A lone aspartate is the only acidic residue in a largely helical, alanine-rich site on the Stress responsive A/B Barrel Domain from Actinomycetes. The binder is a nanobody (VHH) of 113 residues. All structures and outcomes here are computed rather than measured, and the predicted effects on binding may be mistaken.

Target sequence: MITHVVLFRFRPDARRHLESARAALASLDGQVPELRSISVGVNVLASDRAYDLGLVAQFDDLDALAAYRAHPAHRAVAATVDDHCTSTISVDYES

Starting nanobody: DVQLQASGGGSVQAGGSLRLSCVASQNLSSRTVLGWYRQVPGSQRERVALIYLELTGYAGSVEGRFTISRDNAKNSIYLQMNNLKPEDSAVYYCRAIKKRDYWGQGTQVTVSS

The two are predicted to dock like this:
Amino acid sequence: MITHVVLFRFRPDARRHLESARAALASLDGQVPELRSISVGVNVLASDRAYDLGLVAQFDDLDALAAYRAHPAHRAVAATVDDHCTSTISVDYES
Amino acid sequence: DVQLQASGGGSVQAGGSLRLSCVASQNLSSRTVLGWYRQVPGSQRERVALIYLELTGYAGSVEGRFTISRDNAKNSIYLQMNNLKPEDSAVYYCRAIKKRDYWGQGTQVTVSS
Repeated sequence: MITHVVLFRFRPDARRHLESARAALASLDGQVPELRSISVGVNVLASDRAYDLGLVAQFDDLDALAAYRAHPAHRAVAATVDDHCTSTISVDYES
Repeated sequence: DVQLQASGGGSVQAGGSLRLSCVASQNLSSRTVLGWYRQVPGSQRERVALIYLELTGYAGSVEGRFTISRDNAKNSIYLQMNNLKPEDSAVYYCRAIKKRDYWGQGTQVTVSS
């Protein structure tokens, strides 16, 4: 199993989109068959190192992750969310 | 299958406005990813605007000038284009993503200086 973690830092003028971005990413559950589980949340603890939005998703293997990344719904939504961000970082680990 | 019919293109002078419409043959659910793309001959289609649930986003070149919206009761999506520039001239395509990826036939927008 592969765990996919993404953290998003938004531009200050785009933070009004945080909840709509959370909901859009979370709704990919049930739309992308390779996606086993997804959890998306808005940060609740302010700090100098904090990001604004976090995503944790799980896949059977790296092939399933690749299919998710290539899925048209994911690509369109992810590109739109990324347009609101100053930074996006990720890690993928075996679990 | 969903069929998409785009309309509202035409010729306009720079600084003018147009409103594109796209009507779907089936109900558009809130879980449908909807967008407008454009293509200049010899280039790939580029994303202009996207709407999904309450999330909207725009290409930087049109942000502040274009507005995407939808009317689920009319199975329609719209692109309001203001302060048009010659660089906005292209064929505009609406797109809907449900289980499959669907495209409209396109509508030509021509902006003269």

Residues are numbered sequentially along each chain, not by an antibody scheme. At the start, the nanobody's framework residue R47 forms a salt bridge with that aspartate, target D83. CDR2 lies against the helical stretches around target A24 and T80, CDR1 reaches target Q31, and CDR3 rests on target P72 and A73. Every mutation is in the nanobody, and each variant is built on and compared with the incumbent, the best design so far.

The variant T56→R alters a CDR2 residue whose backbone hydrogen-bonds to target H84. Predicted binding is much weaker, and no reliable pose emerges. A backbone bond needs no particular side chain, so the likely difficulty is accommodating a long, charged arginine here.

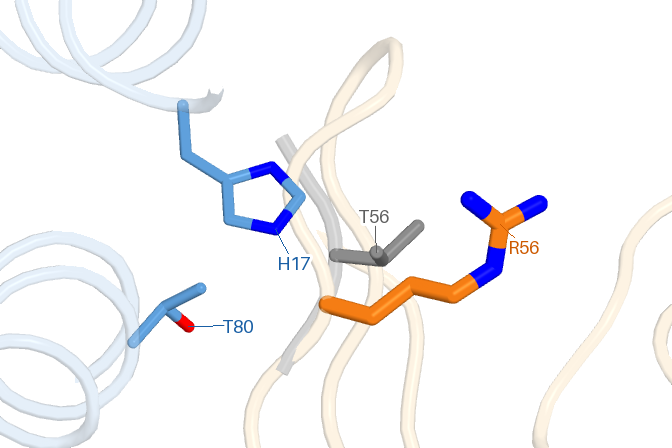
T56→R near target H17 and T80, with the old side chain gray, the new one orange and target residues blue. The close-ups each come from a single predicted structure, whose polar contacts are dashed; some don't hold up in repeat predictions, and the text doesn't count them.

In CDR1, R31→D reverses the charge of a residue that makes a backbone hydrogen bond to target Q31. Predicted affinity is higher, and this variant becomes the incumbent. The aspartate keeps the same bond, so the contacts do not explain the gain. Shedding arginine's bulk or positive charge may help.

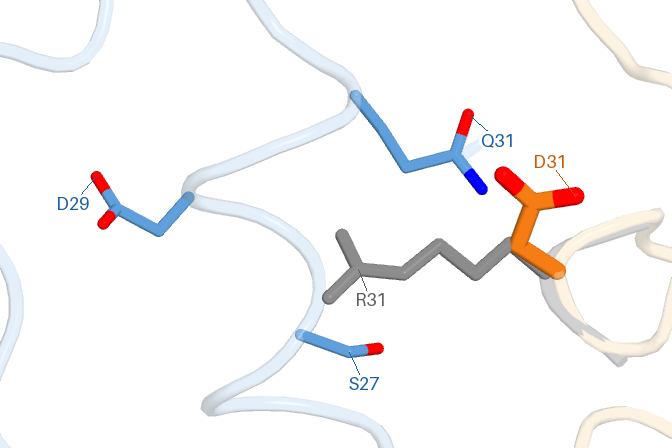
R31→D with target S27, D29 and Q31.

L55→I changes the branching of a CDR2 leucine that lies against target S20, A21, A24 and T80. The variant is predicted to bind far more weakly, with no well-defined placement on the target. Isoleucine matches leucine in size and hydrophobicity but branches next to the backbone, which suggests that shape matters between these helices.

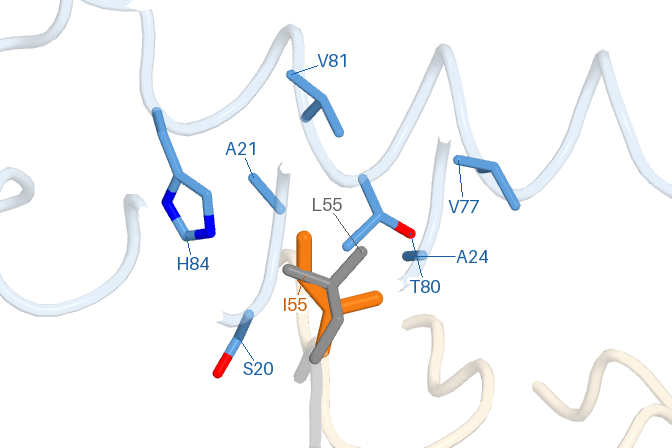
L55→I with target S20, A21, A24, V77, T80, V81 and H84.

L55→F puts an aromatic ring in place of the same leucine. The mutation is computed to be strongly unfavorable, and the binding mode becomes uncertain. A rigid, flat ring probably cannot occupy the space that leucine's forked tip fills.

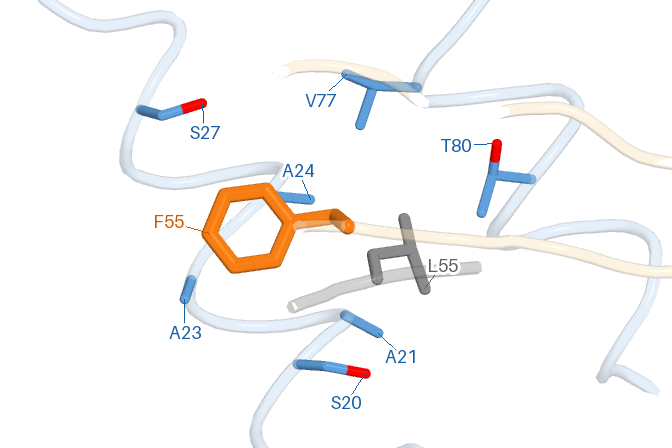
L55→F with target S20, A21, A23, A24, S27, V77 and T80.

L55→W offers a still larger side chain to target S20, A21, A24 and T80. Predicted affinity is far lower, again without a dependable pose. Small residues like these leave the helix backbones close to the surface, and they presumably have little ability to move aside for an indole.

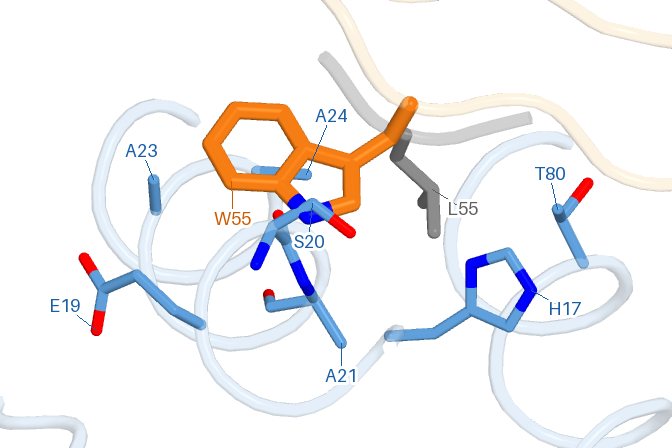
L55→W laid onto the earlier design's pose, with target H17, S20, A21, A24 and T80.

Y52→W replaces a CDR2 tyrosine that contacts target A24, S27 and V77 and hydrogen-bonds to S27 and Q31. Predicted binding is much weaker, and the complex cannot be modelled with confidence. Tryptophan both removes the hydroxyl and adds bulk, and this variant alone cannot separate the two effects.

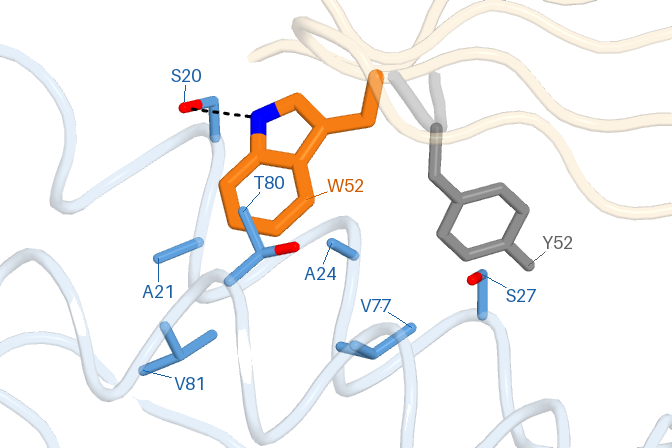
Y52→W with target A24, S27, V77, T80 and V81.

E54→N removes the charge from a CDR2 residue that only grazes target S20. The variant is predicted to bind more weakly. Asparagine is just as peripheral, so direct contacts offer no explanation, although the acid could contribute through longer-range electrostatics or loop conformation.

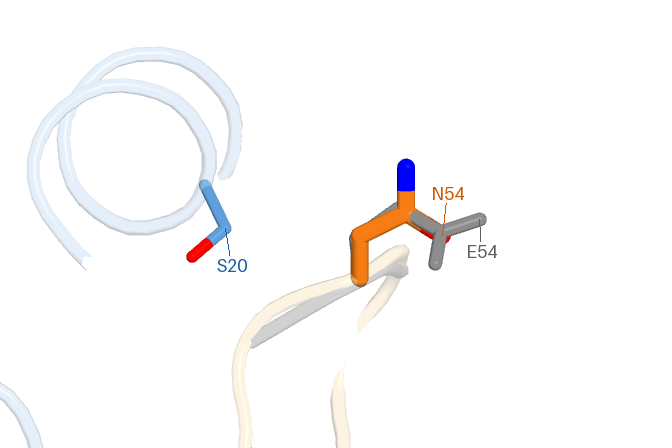
E54→N beside target S20.

L50→P/L55→G/Y58→H changes CDR2 in several places. L50 rests on target A76 and T80, L55 sits against S20, A21, A24 and T80, and Y58 brushes D83. The combination is computed to be highly unfavorable and yields no credible pose. Glycine gives up the leucine's packing and proline could distort the backbone, but no single mutation can be assigned the loss.

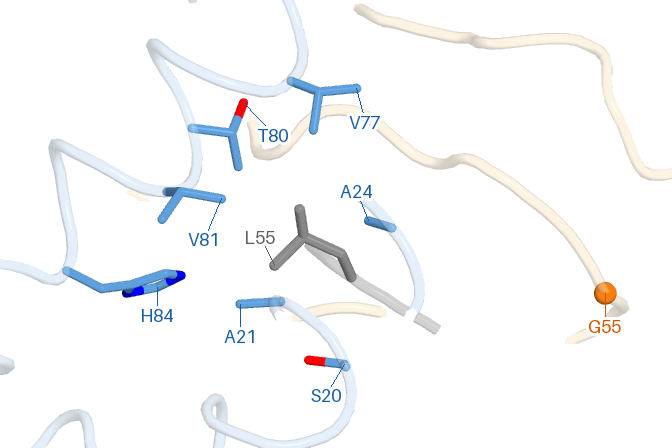
L55→G laid onto the earlier design's pose, with target S20, A21, A24, T80, V81 and H84.

Y52→V substitutes a small aliphatic side chain for the tyrosine that touches target A24 and V77 and hydrogen-bonds to S27 and Q31. Predicted affinity is much higher, and the variant takes over as incumbent. V52 keeps the contact with A24 and gives up the hydrogen bonds. Nanobody L55 now also reaches target V81 and H84, and L53 lies against A23, while L50 loses T80. Together with the tryptophan result, this suggests that a large ring at position 52 keeps CDR2 from settling against the helices, at a cost greater than the hydrogen bonds repay.

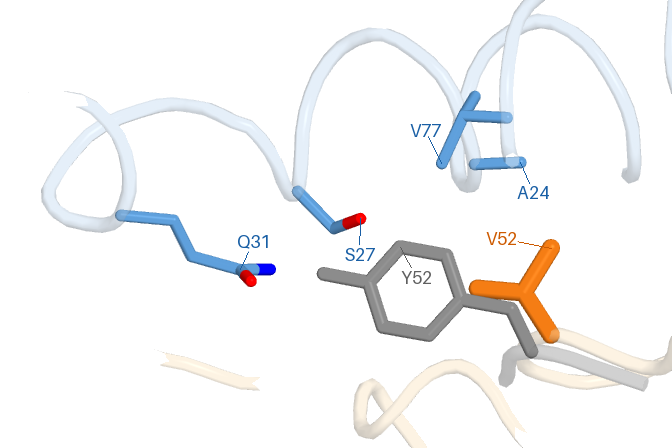
Y52→V with target A24, S27, Q31 and V77.

D31→N neutralizes the CDR1 aspartate, which in this incumbent only skims target S27 and Q31. Predicted binding is essentially unchanged, and D31 stays. The asparagine makes a backbone hydrogen bond to Q31 with no evident benefit. Negative charge seems unnecessary here, so the earlier gain may have come from removing arginine.

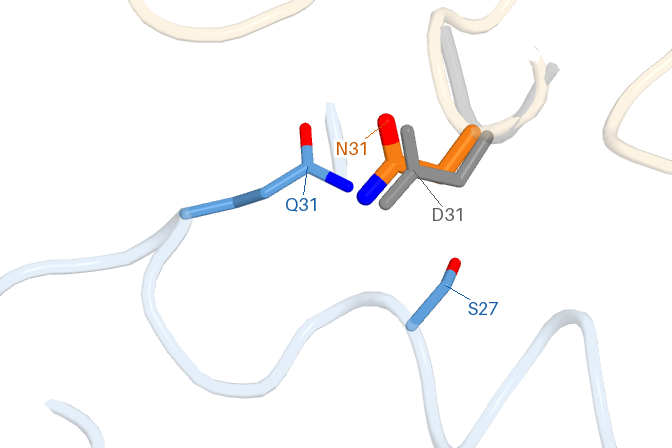
D31→N with target S27 and Q31.

L55→D introduces a carboxylate where leucine now nestles among target S20, A21, A24, T80, V81 and H84. The variant is predicted to bind far more weakly, and its position on the target is unresolved. Burying a charge in these mostly nonpolar surroundings is probably costly, and the shorter side chain would fill them poorly.

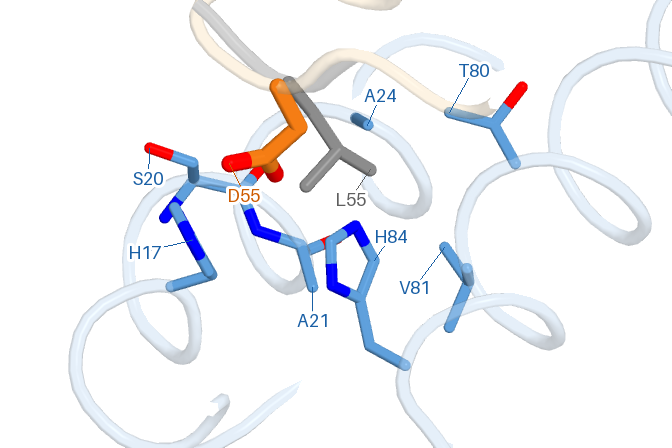
L55→D laid onto the earlier design's pose, with target S20, A21, A24, T80, V81 and H84.

V33→I lengthens a CDR1 side chain that rests on target A76. The variant is predicted to bind more tightly and becomes the incumbent. I33 covers both A73 and A76, and nanobody V52 gains a contact with target T80. The added carbon likely fills spare room over the alanines, which suit a nonpolar partner.

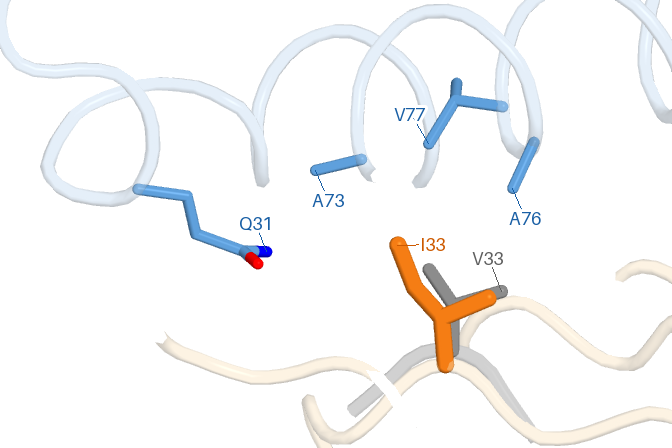
V33→I with target Q31, A73, A76 and V77.

D31→V/L50→T/L55→R alters a residue at the fringe of target Q31, the leucine on A76, and the leucine lodged between the helices. Predicted affinity is far lower, and no trustworthy pose is found. Arginine at position 55 is a plausible cause, given the other substitutions there, but its effect is not isolated.

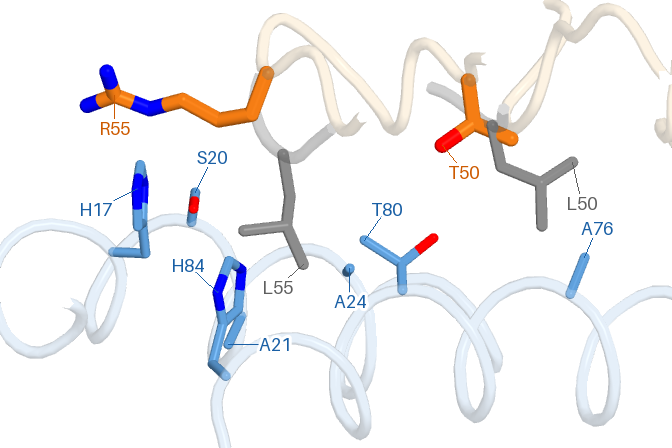
L55→R and L50→T with target S20, A21, A24, A76, T80 and H84.

E54→D/T56→I/R95→T spans CDR2 and CDR3. E54 lightly touches target S20, T56 bonds through its backbone to H84, and R95 makes marginal contact with P72. The combination is computed to be favorable, and the incumbent acquires all three mutations. D54 and I56 keep their predecessors' contacts, while T95 has no persistent contact with the target. Elsewhere in CDR3, the K99 backbone now hydrogen-bonds to target Q31 and H71, and D101 lies against P72. A better-seated CDR3 may account for the gain, though the credit cannot be divided among the mutations.

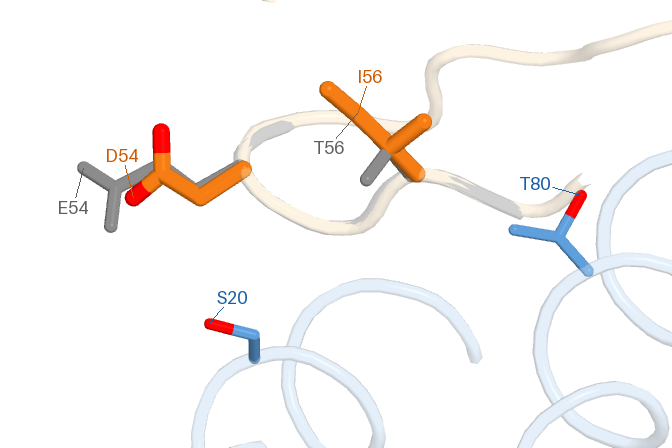
T56→I and E54→D with target S20 and T80.

I97→L rearranges the branching of the CDR3 residue that covers target P72 and A73. Predicted binding is weaker. Leucine retains those contacts, but nanobody K99 loses its hydrogen bonds to target Q31 and H71, and D101 leaves P72. Isoleucine's branch near the backbone may hold the loop in the shape that those neighboring contacts require.

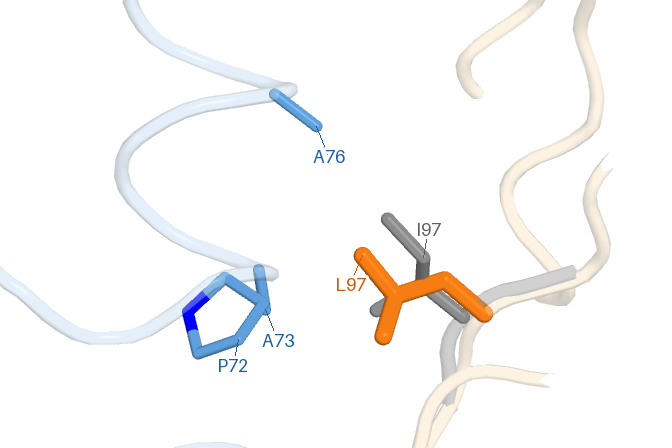
I97→L with target P72, A73 and A76.

I56→L makes the same exchange at the CDR2 residue whose backbone bonds to target H84. Predicted affinity is about the same, and I56 is retained. The bond persists, and nanobody L55 gains a contact with target H17 to no clear effect. Position 56 appears to accept either aliphatic shape, even though it did not accommodate arginine.

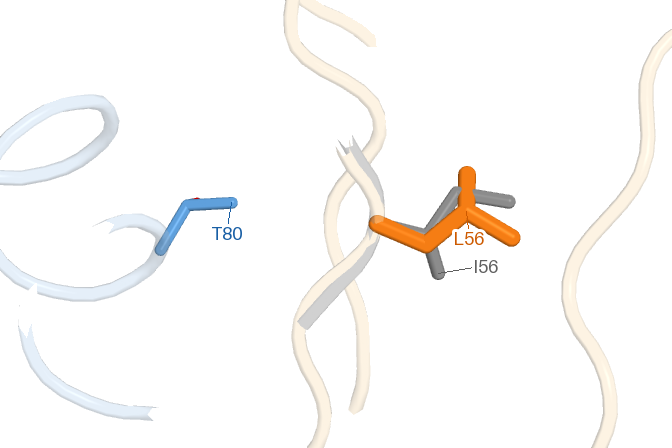
I56→L beside target T80.

K99→R swaps one basic side chain for another at the CDR3 residue bonded through its backbone to target Q31 and H71. The mutation is computed to be neutral, so the incumbent stands. Arginine preserves the bonds and the charge, which probably leaves little to distinguish it from lysine.

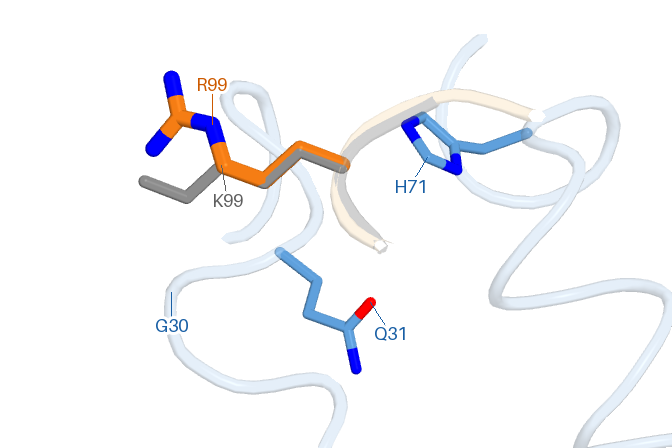
K99→R with target G30, Q31 and H71.

Y58→T removes the ring from a CDR2 residue that now makes a backbone hydrogen bond to target D83. Predicted binding shows no appreciable change, and Y58 is kept. Threonine makes the same bond, suggesting that the ring contributes little.

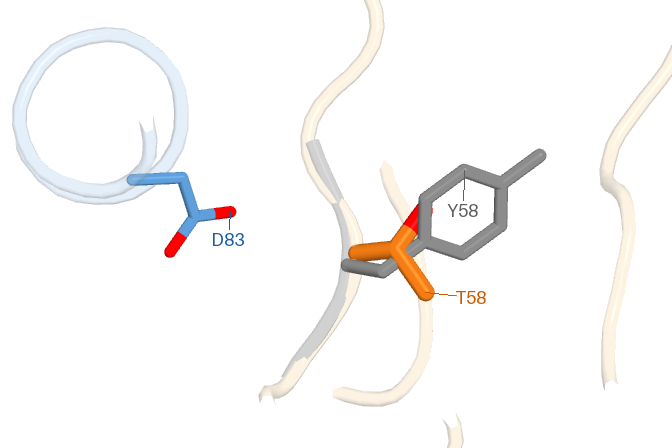
Y58→T beside target D83.

The best design overall carries R31→D/V33→I/Y52→V/E54→D/T56→I/R95→T. It is predicted to bind far more tightly than the starting nanobody, and its interface is modelled with confidence.

Final nanobody: DVQLQASGGGSVQAGGSLRLSCVASQNLSSDTILGWYRQVPGSQRERVALIVLDLIGYAGSVEGRFTISRDNAKNSIYLQMNNLKPEDSAVYYCTAIKKRDYWGQGTQVTVSS

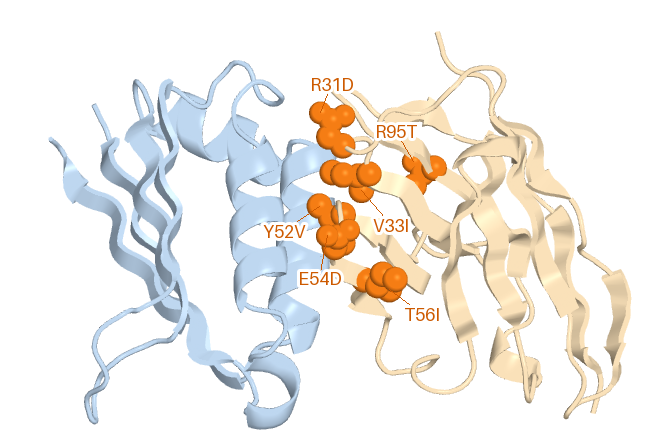
The final complex, with the target pale blue, the binder pale orange and side chains that differ from the start as orange spheres.

Against this target, the predictions favor closely fitted aliphatic side chains on the helical surface. The nanobody's central contact is L55, set among target S20, A21, A24, T80, V81 and H84, and no replacement tested there is tolerated. Position 52 favors a small residue such as valine against target A24, V77 and T80. Isoleucine is preferred over valine at position 33, on target A73 and A76, and over leucine at position 97, on P72 and A73. Nanobody L50 on target A76, L53 on A23, D101 on P72 and the R47 salt bridge to D83 complete the packing and charge contacts, although none is tested alone.

Around this core, nanobody positions 56, 58 and 99 bond through their backbones to target H84, D83 and Q31/H71, respectively, and each accepts at least one alternative side chain. The predictions lean toward an acid at position 54 and toward aspartate or asparagine at 31. They argue against large aromatic rings at 52 and 55, charge or altered branching at 55, and arginine at 31 or 56.